Biochemist: Which surface does the nanobody cover on this RNA-binding S4 domain-containing protein? Both chains are numbered sequentially, with no antibody numbering scheme.

The target is: MTGQRLDKWLWCARLAKTRSAATRLIADGKVRINGERVRKPSRLVQHGDVVTATPPGRLVVWRVLDAAERRGPAPLAQTLYDDLTPPLDETEGDAGSEARVGKRPTKRDRRRIDTFRALWS

The starting nanobody is: QVQLQESGGGLVQPGSSLRLSCAASGFTFSDYPMHWVRQAPGKGPEWVSIIYRSSGSANYATSVKGRFSISRDNPSKTLYLQMNSLRPEDSAVYYCARLTPPGLWGYGGPPSFYRGQGTQVTVSS

The predicted pose of the binder on its target:
Amino acid sequence: MTGQRLDKWLWCARLAKTRSAATRLIADGKVRINGERVRKPSRLVQHGDVVTATPPGRLVVWRVLDAAERRGPAPLAQTLYDDLTPPLDETEGDAGSEARVGKRPTKRDRRRIDTFRALWS
Amino acid sequence: QVQLQESGGGLVQPGSSLRLSCAASGFTFSDYPMHWVRQAPGKGPEWVSIIYRSSGSANYATSVKGRFSISRDNPSKTLYLQMNSLRPEDSAVYYCARLTPPGLWGYGGPPSFYRGQGTQVTVSS
């Protein structure tokens, strides 16, 4: 049965910006697998597990779909899970959100573009 | 057979809004995250947005955040992109896409990239 360490999985899925941040989140008791609180960063996650986490100011509920050998760009990271987090009410309908002038591509954005071009026929 | 068909593009003035639609068929639409990508003439493709299988969760490229809104209606197998405050640099062919990059366990299936024929959006003063 295949599995991946929870700390690595959270880092690859981009819930945490670094492996160390993922480890701390787990050790602080802010992560559950299938409802069970987990404090061991080496705990394995498997396909179909539901990960619940409370990083600062957030709740996420993600179903594990796949794993990655390395942390990749955000579009690839997003394929590792299905986002089950209950949505906030759509009363925030955003026709009037103030727009910001677009920023230059970040390093992460550039990697996303490169991966996308490899798949673009 | 996976089919994606975009519509709703057009020629508009800066500051206008458009709503793009994408009709999907040939696969279980509700099982997949969906993307919008765009390509301006003479430029490489640019990822625009993703919406996850569950409604209400989405991410955007920084160039469109706050102006564009992605949504989906799983019963009608339709993906949408609401584009507000359009700018000349938003001019492009817009594609809806189903992207499956490589996964370590392979549960997403073989790597694949499906898109439709695209819909032209032109923002001109």
């Amino acid at each position: 049965m295949t599995g991946q360490r929870l700390d690595k999985w959270l880092w690859c899925a981009r819930l945490a910006k670094t492996r160390s941040a993922a480890t701390r989140l787990i050790a602080d008791g802010k992560v559950r697998i299938n409802g069970e609180r987990v404090r061991k960063p080496s705990r394995l996650v498997q396909h179909g597990d539901v990960v619940t986490a409370t990083p600062p100011g957030r709740l996420v509920v993600w179903r594990v779909l796949d794993a990655a050998e390395r942390r990749g760009p955000a579009p690839l990271a997003q394929t590792l899970y299905d986002d089950l987090t209950p949505p906030l009410d759509e009363t925030e309908g955003d026709a009037g959100s103030e727009a910001r002038v677009g920023k230059r591509p970040t390093k992460r954005d550039r990697r996303r573009i490169d991966t996308f071009r490899a798949l673009w026929s | 057979q996976v089919q994606l068909q975009e519509s709703g593009g057009g020629l508009v003035q800066p500051g206008s809004s458009l709503r793009l639609s994408c009709a999907a068929s040939g696969f279980t639409f509700s099982d997949y995250p969906m993307h919008w990508v765009r390509q301006a003439p003479g430029k490489g493709p640019e990822w625009v947005s993703i919406i996850y299988r569950s409604s209400g969760s989405a991410n955007y490229a920084t160039s469109v955040k706050g102006r564009f809104s992605i949504s989906r209606d799983n019963p009608s197998k339709t993906l949408y992109l609401q584009m507000n405050s359009l700018r000349p640099e938003d001019s492009a062919v817009y594609y809806c896409a189903r992207l499956t990059p490589p996964g370590l366990w392979g549960y997403g299936g073989p790597p694949s990239f499906y898109r439709g024929q695209g819909t032209q959006v032109t923002v001109s003063s």

Structural biologist: The binder's CDR3 lies along target residues V64 to A68, CDR2 covers Q78 and Y81 to D83, and the framework and the end of CDR3 meet F116, L119 and W120. All the structures and binding outcomes here are computed, not measured.

Biochemist: The first trial is W105I. This CDR3 tryptophan touches the target's T2 to Q4, Q46, H47 and V64 to A67. What is your best estimate: does the mutation strengthen, weaken or preserve binding?

Structural biologist: Weakens, by this estimate. No reliable pose emerges, so I can only suggest that isoleucine is too small to cover the same surface. W105 stays.

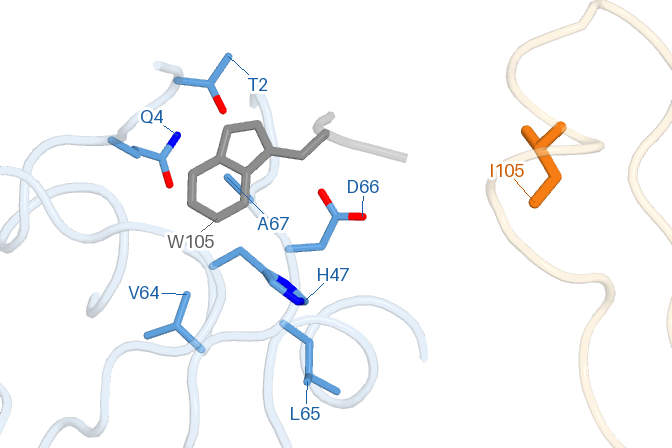
W105I overlaid on the earlier pose, with the old side chain gray, the new one orange and target residues, including H47 and D66, blue. Here and below, any dashes link polar atoms that lie close in one sampled model; the text follows the consensus of the predictions, so the two can differ.

Biochemist: The binder's F113, late in CDR3, rests against target F116, L119 and W120. Does F113I disrupt the association?

Structural biologist: No, predicted association is about the same. Isoleucine reaches the same residues, so another hydrophobic side chain seems to serve. With no clear gain, F113 remains.

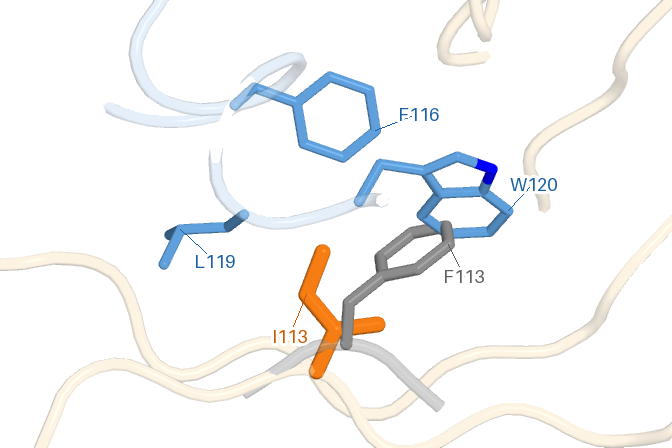
F113I beside target F116, L119 and W120.

Biochemist: In CDR2, Y52 contacts target Q78, Y81 and D83 and hydrogen bonds to Y81. Would Y52F help or hurt?

Structural biologist: Help, according to the prediction, and it becomes the best design so far. Phenylalanine gives up the hydrogen bond but keeps those neighbours and adds target D82, while binder N59 gains a hydrogen bond to target Q78. The ring may settle better without its hydroxyl.

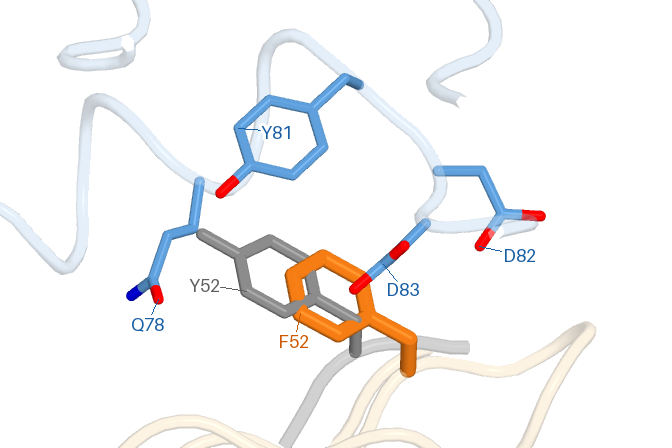
Y52F among target Q78, Y81, D82 and D83.

Biochemist: L104 in CDR3 lies against target A67, A68 and E69, and its backbone hydrogen bonds to D66 and A67. How would you describe the impact of L104D?

Structural biologist: Strongly negative, the prediction says. Aspartate keeps those contacts and even bonds to the backbone of target E69, but it brings two negative charges together. The pose shifts and binder G106 loses its bond to target D66. Repulsion probably contributes.

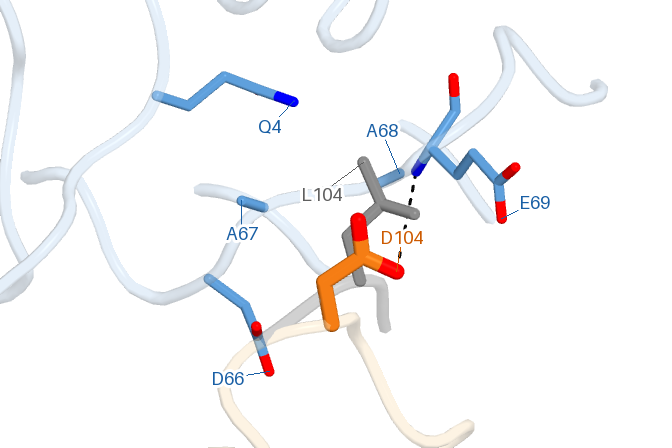
L104D with target D66, A67, A68 and E69.

Biochemist: True or false: L104Y, replacing that same leucine beside target A67 to E69, strengthens binding.

Structural biologist: False; predicted binding gets weaker. Tyrosine retains leucine's contacts, and binder Q39 gains a hydrogen bond to target W120, so the contacts don't explain the loss. Leucine's shape may simply fit better.

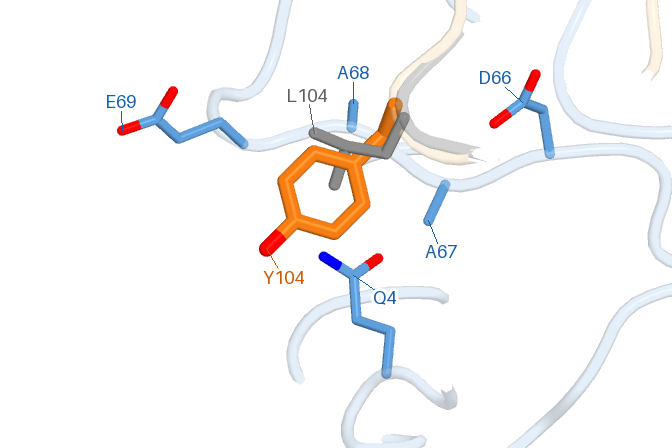
L104Y alongside target D66 to E69.

Biochemist: The backbone of G106 in CDR3 hydrogen bonds to target D66. Do you estimate that G106K strengthens, weakens or preserves binding?

Structural biologist: Weakens it greatly, by this estimate, and the binder cannot be placed with confidence. Lysine near an aspartate sounds attractive, but the loop may need glycine's small size or its unusual backbone angles.

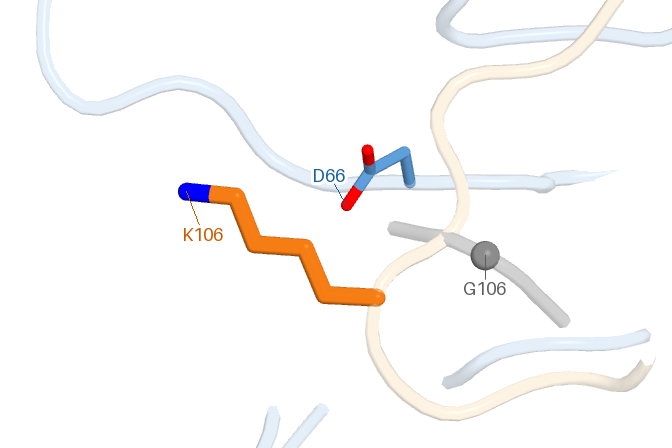
G106K with target D66.

Biochemist: Binder W105 still sits among target G3, Q4, Q46, H47 and V64 to A67. Does W105N disrupt the association?

Structural biologist: Yes, predicted association is severely disrupted. There is no dependable pose to inspect, but a small polar amide is presumably a poor substitute for the broad indole ring.

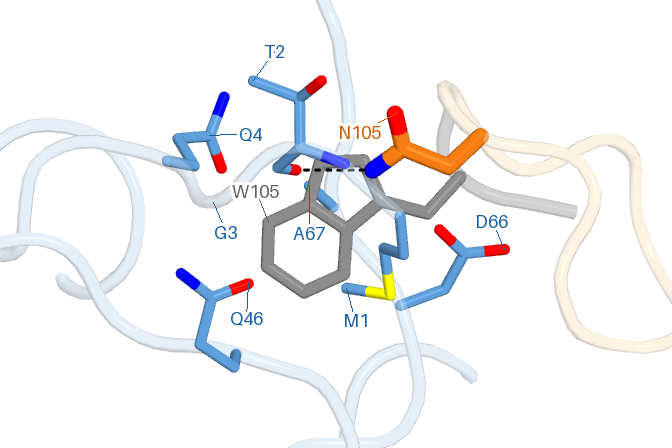
W105N with target residues including G3, Q4, Q46 and D66.

Biochemist: In the best design so far, F113 touches target L119 and W120. Would F113W help or hurt?

Structural biologist: Neither, really, as modelled, so phenylalanine stays. Tryptophan also reaches target F116, while binder P101 loses touch with target L76. Together with F113I, this suggests a site that tolerates different hydrophobic shapes.

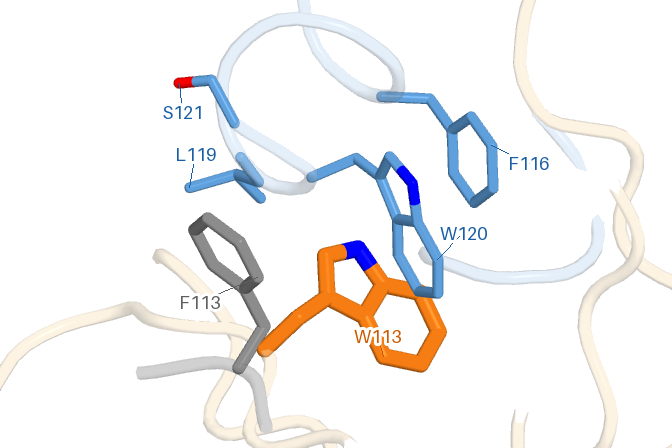
F113W near target F116, L119, W120 and S121.

Biochemist: The binder's F52 contacts target Q78 and Y81 to D83. What impact does F52L have on binding?

Structural biologist: A large negative one is predicted. Leucine no longer reaches target D82, and the bond from binder N59 to target Q78 disappears. A flat aromatic ring seems to matter beyond hydrophobicity alone.

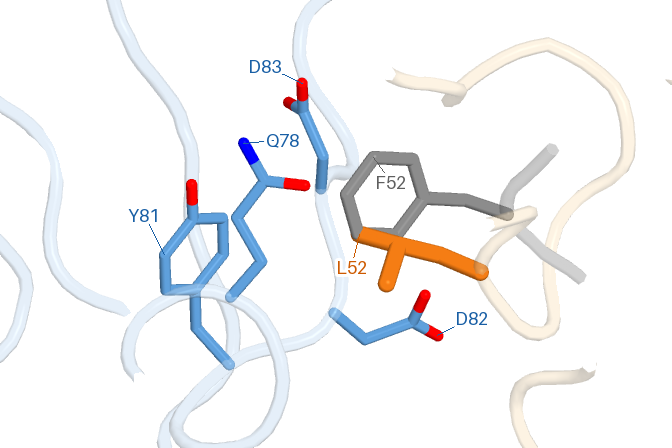
F52L among target Q78, Y81, D82 and D83.

Biochemist: Back to binder L104, against target A67 to E69. True or false: L104N strengthens binding.

Structural biologist: False; computed binding gets much weaker, with no trustworthy pose. Asparagine is neutral, so charge is probably not aspartate's only problem here. Losing leucine's nonpolar surface could hurt both.

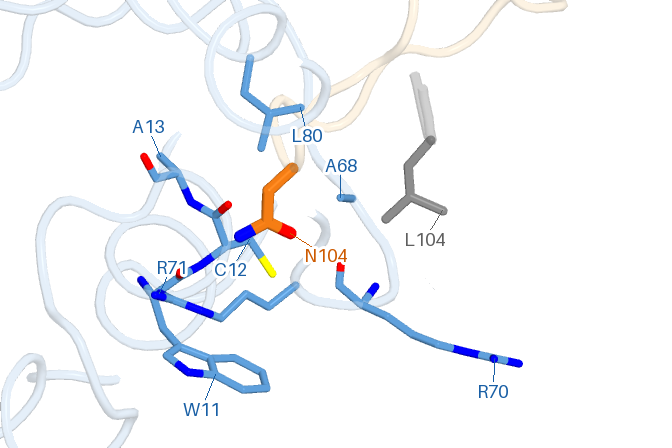
L104N overlaid on the earlier pose, with target residues including W11, A68, R70 and L80.

Biochemist: R53 in CDR2 forms a salt bridge with target D82 and lies close to target R63. Does R53K strengthen, weaken or preserve binding, in your estimate?

Structural biologist: Strengthens, by this estimate, and it joins Y52F in the best design so far. Lysine still touches target D82, though the salt bridge goes, as does binder V37's contact with target F116. The close approach to target R63 goes too, and relief from that repulsion may outweigh the losses.

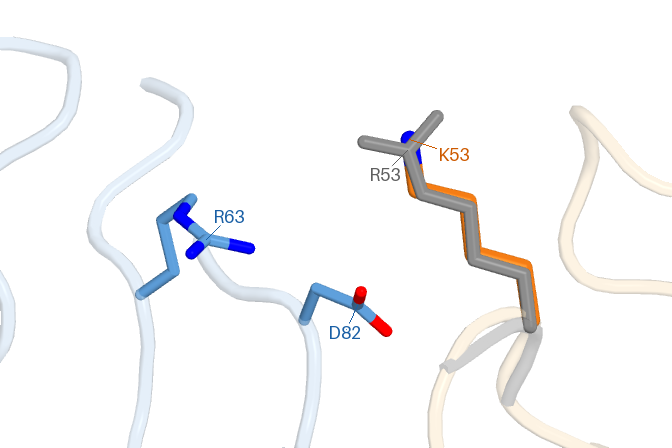
R53K with target R63 and D82.

Biochemist: Binder L104 keeps its place along target D66 to E69 in this design. Does L104T disrupt the association?

Structural biologist: Yes, modelled association suffers. Threonine preserves the backbone bonds and adds a hydrogen bond to the backbone of target A67, but loses A68 and E69 as the pose shifts. It is probably too short to replace leucine's packing.

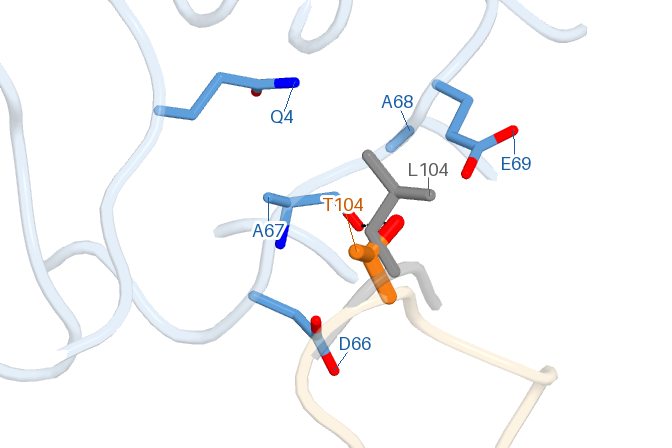
L104T beside target Q4 and D66 to E69.

Biochemist: Binder W105 spans target G3, Q4, Q46, H47 and V64 to A67. Would W105F help or hurt?

Structural biologist: Hurt, in the prediction. Phenylalanine holds much of that patch but loses target V64 and L65, and binder G106 no longer bonds to target D66. Gains elsewhere, such as binder L99 meeting target T79, don't compensate. As with isoleucine and asparagine, the full indole seems to be missed.

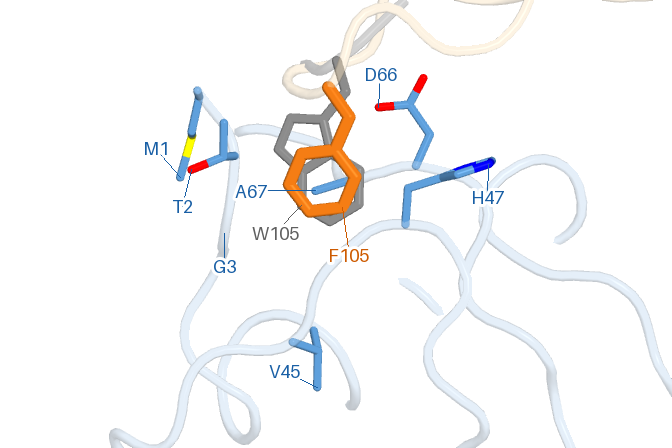
W105F with target residues including T2, G3, H47 and D66.

Biochemist: How would you describe the impact of L104G, which removes the binder side chain lying against target A67 to E69?

Structural biologist: Very negative, as computed. Glycine only grazes target D66 and A67, without the backbone bonds. Some contacts appear elsewhere, but binder P101 leaves target L76 and T79. Leucine's side chain may help hold the loop's backbone in position.

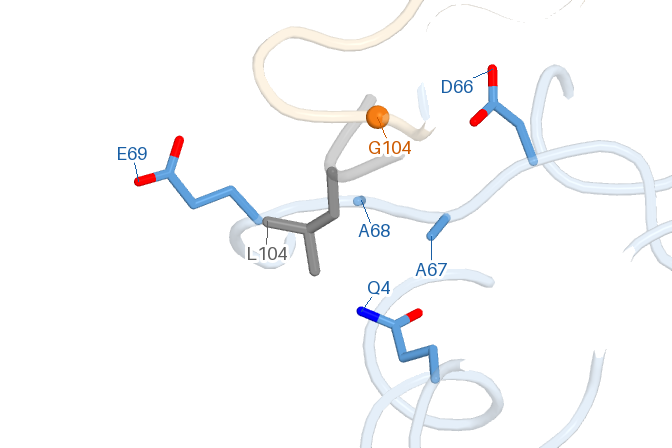
L104G with target D66, A67, A68 and E69.

Biochemist: Binder F52 still meets target Q78 and Y81 to D83. True or false: F52L strengthens binding now that the binder carries K53.

Structural biologist: False; binding is again predicted to be much weaker. This time the pose is too uncertain to read, but the result fits a need for the ring in either background.

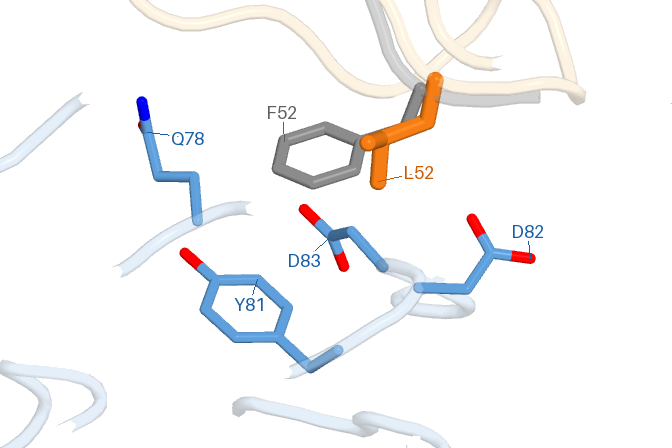
F52L overlaid on the earlier pose, with target Q78 and Y81 to D83.

Biochemist: S54 in CDR2 hydrogen bonds to target D82. What is your estimate for S54Y: stronger, weaker or unchanged binding?

Structural biologist: Weaker, by this estimate. Tyrosine loses that bond and leans on target L84, which binder S55 stops touching. A small hydroxyl side chain probably suits the neighbouring carboxylate better.

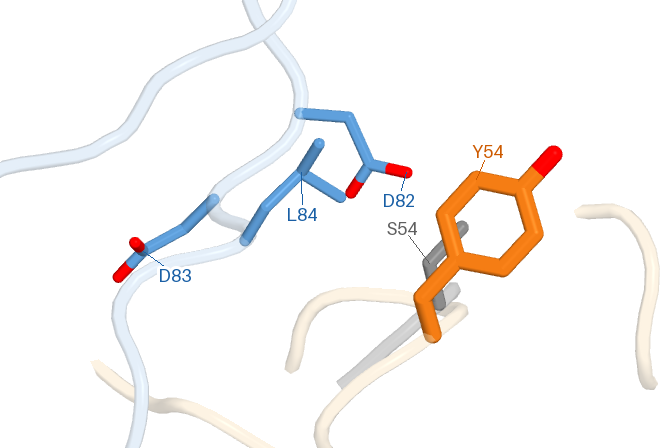
S54Y near target D82, D83 and L84.

Biochemist: F52Y restores the starting residue where the binder's ring meets target Q78 and Y81 to D83. Does it disrupt the association?

Structural biologist: Yes, predicted association is badly disrupted. Tyrosine hydrogen bonds to target Y81 and the backbone of Q78, but binder S54 and S55 lose their bonds to target D82 and D83. Accommodating the hydroxyl may unsettle the rest of CDR2.

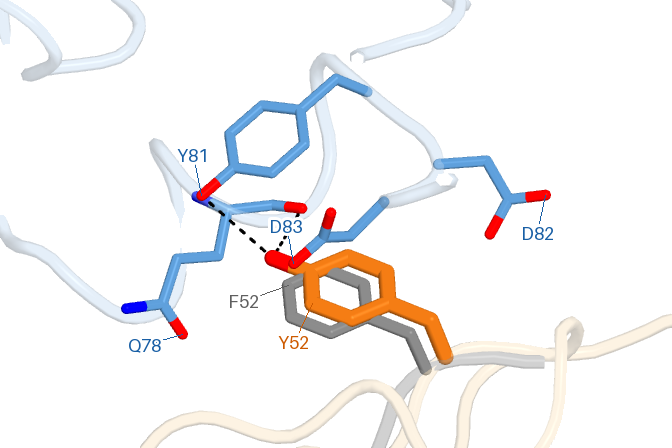
F52Y among target Q78, Y81, D82 and D83.

Biochemist: G108 in CDR3 only brushes target D66. Would G108Y help or hurt?

Structural biologist: Help, the prediction says, and the mutation is kept. Tyrosine rests on target L65 and the pose shifts. Binder H35 and S57 gain contacts with target P75 and D83, and the backbone of binder S54 bonds to target D82, while some contacts lapse, including binder P101 with target L76. The ring probably covers nonpolar surface that glycine leaves unused, though the shift may contribute too.

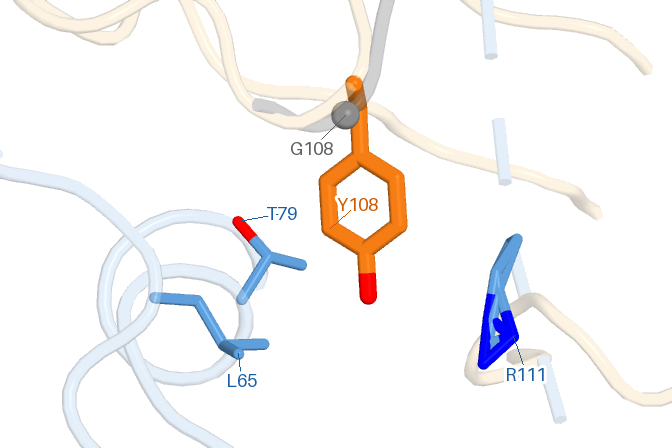
G108Y with target L65, T79 and R111.

Biochemist: Which design comes out best overall?

Structural biologist: The one carrying Y52F, R53K and G108Y. It is predicted to bind far better than the start, with a confidently modelled interface.

Its sequence is: QVQLQESGGGLVQPGSSLRLSCAASGFTFSDYPMHWVRQAPGKGPEWVSIIFKSSGSANYATSVKGRFSISRDNPSKTLYLQMNSLRPEDSAVYYCARLTPPGLWGYYGPPSFYRGQGTQVTVSS

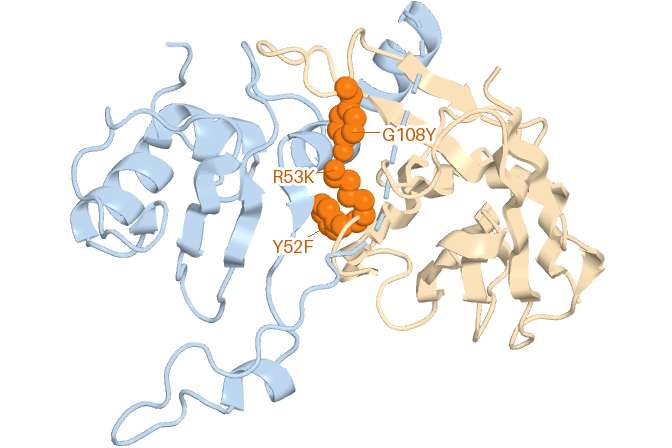
The whole final complex, with the target pale blue, the binder pale orange and the side chains that differ from the start as orange spheres.

Biochemist: So what does this target want from a binder?

Structural biologist: The predictions favor a CDR3 whose backbone, from 104 to 107, hydrogen bonds to target D66, with 104 also pairing with target A67. On that loop they favor leucine at 104, tryptophan at 105, glycine at 106 and tyrosine at 108 against target L65. In CDR2 they favor phenylalanine at 52 against target Q78 and Y81 to D83, lysine over arginine at 53, and serine at 54 bonding to target D82. Binder position 113 accepts each hydrophobic side chain tried.

They argue against polar, acidic, tiny or bulky replacements at binder position 104, smaller residues at 105, lysine at 106, tyrosine at 54, and either removing the ring or adding a hydroxyl at 52. An extra hydrogen bond is not expected to pay when it costs the packing or bonds around it.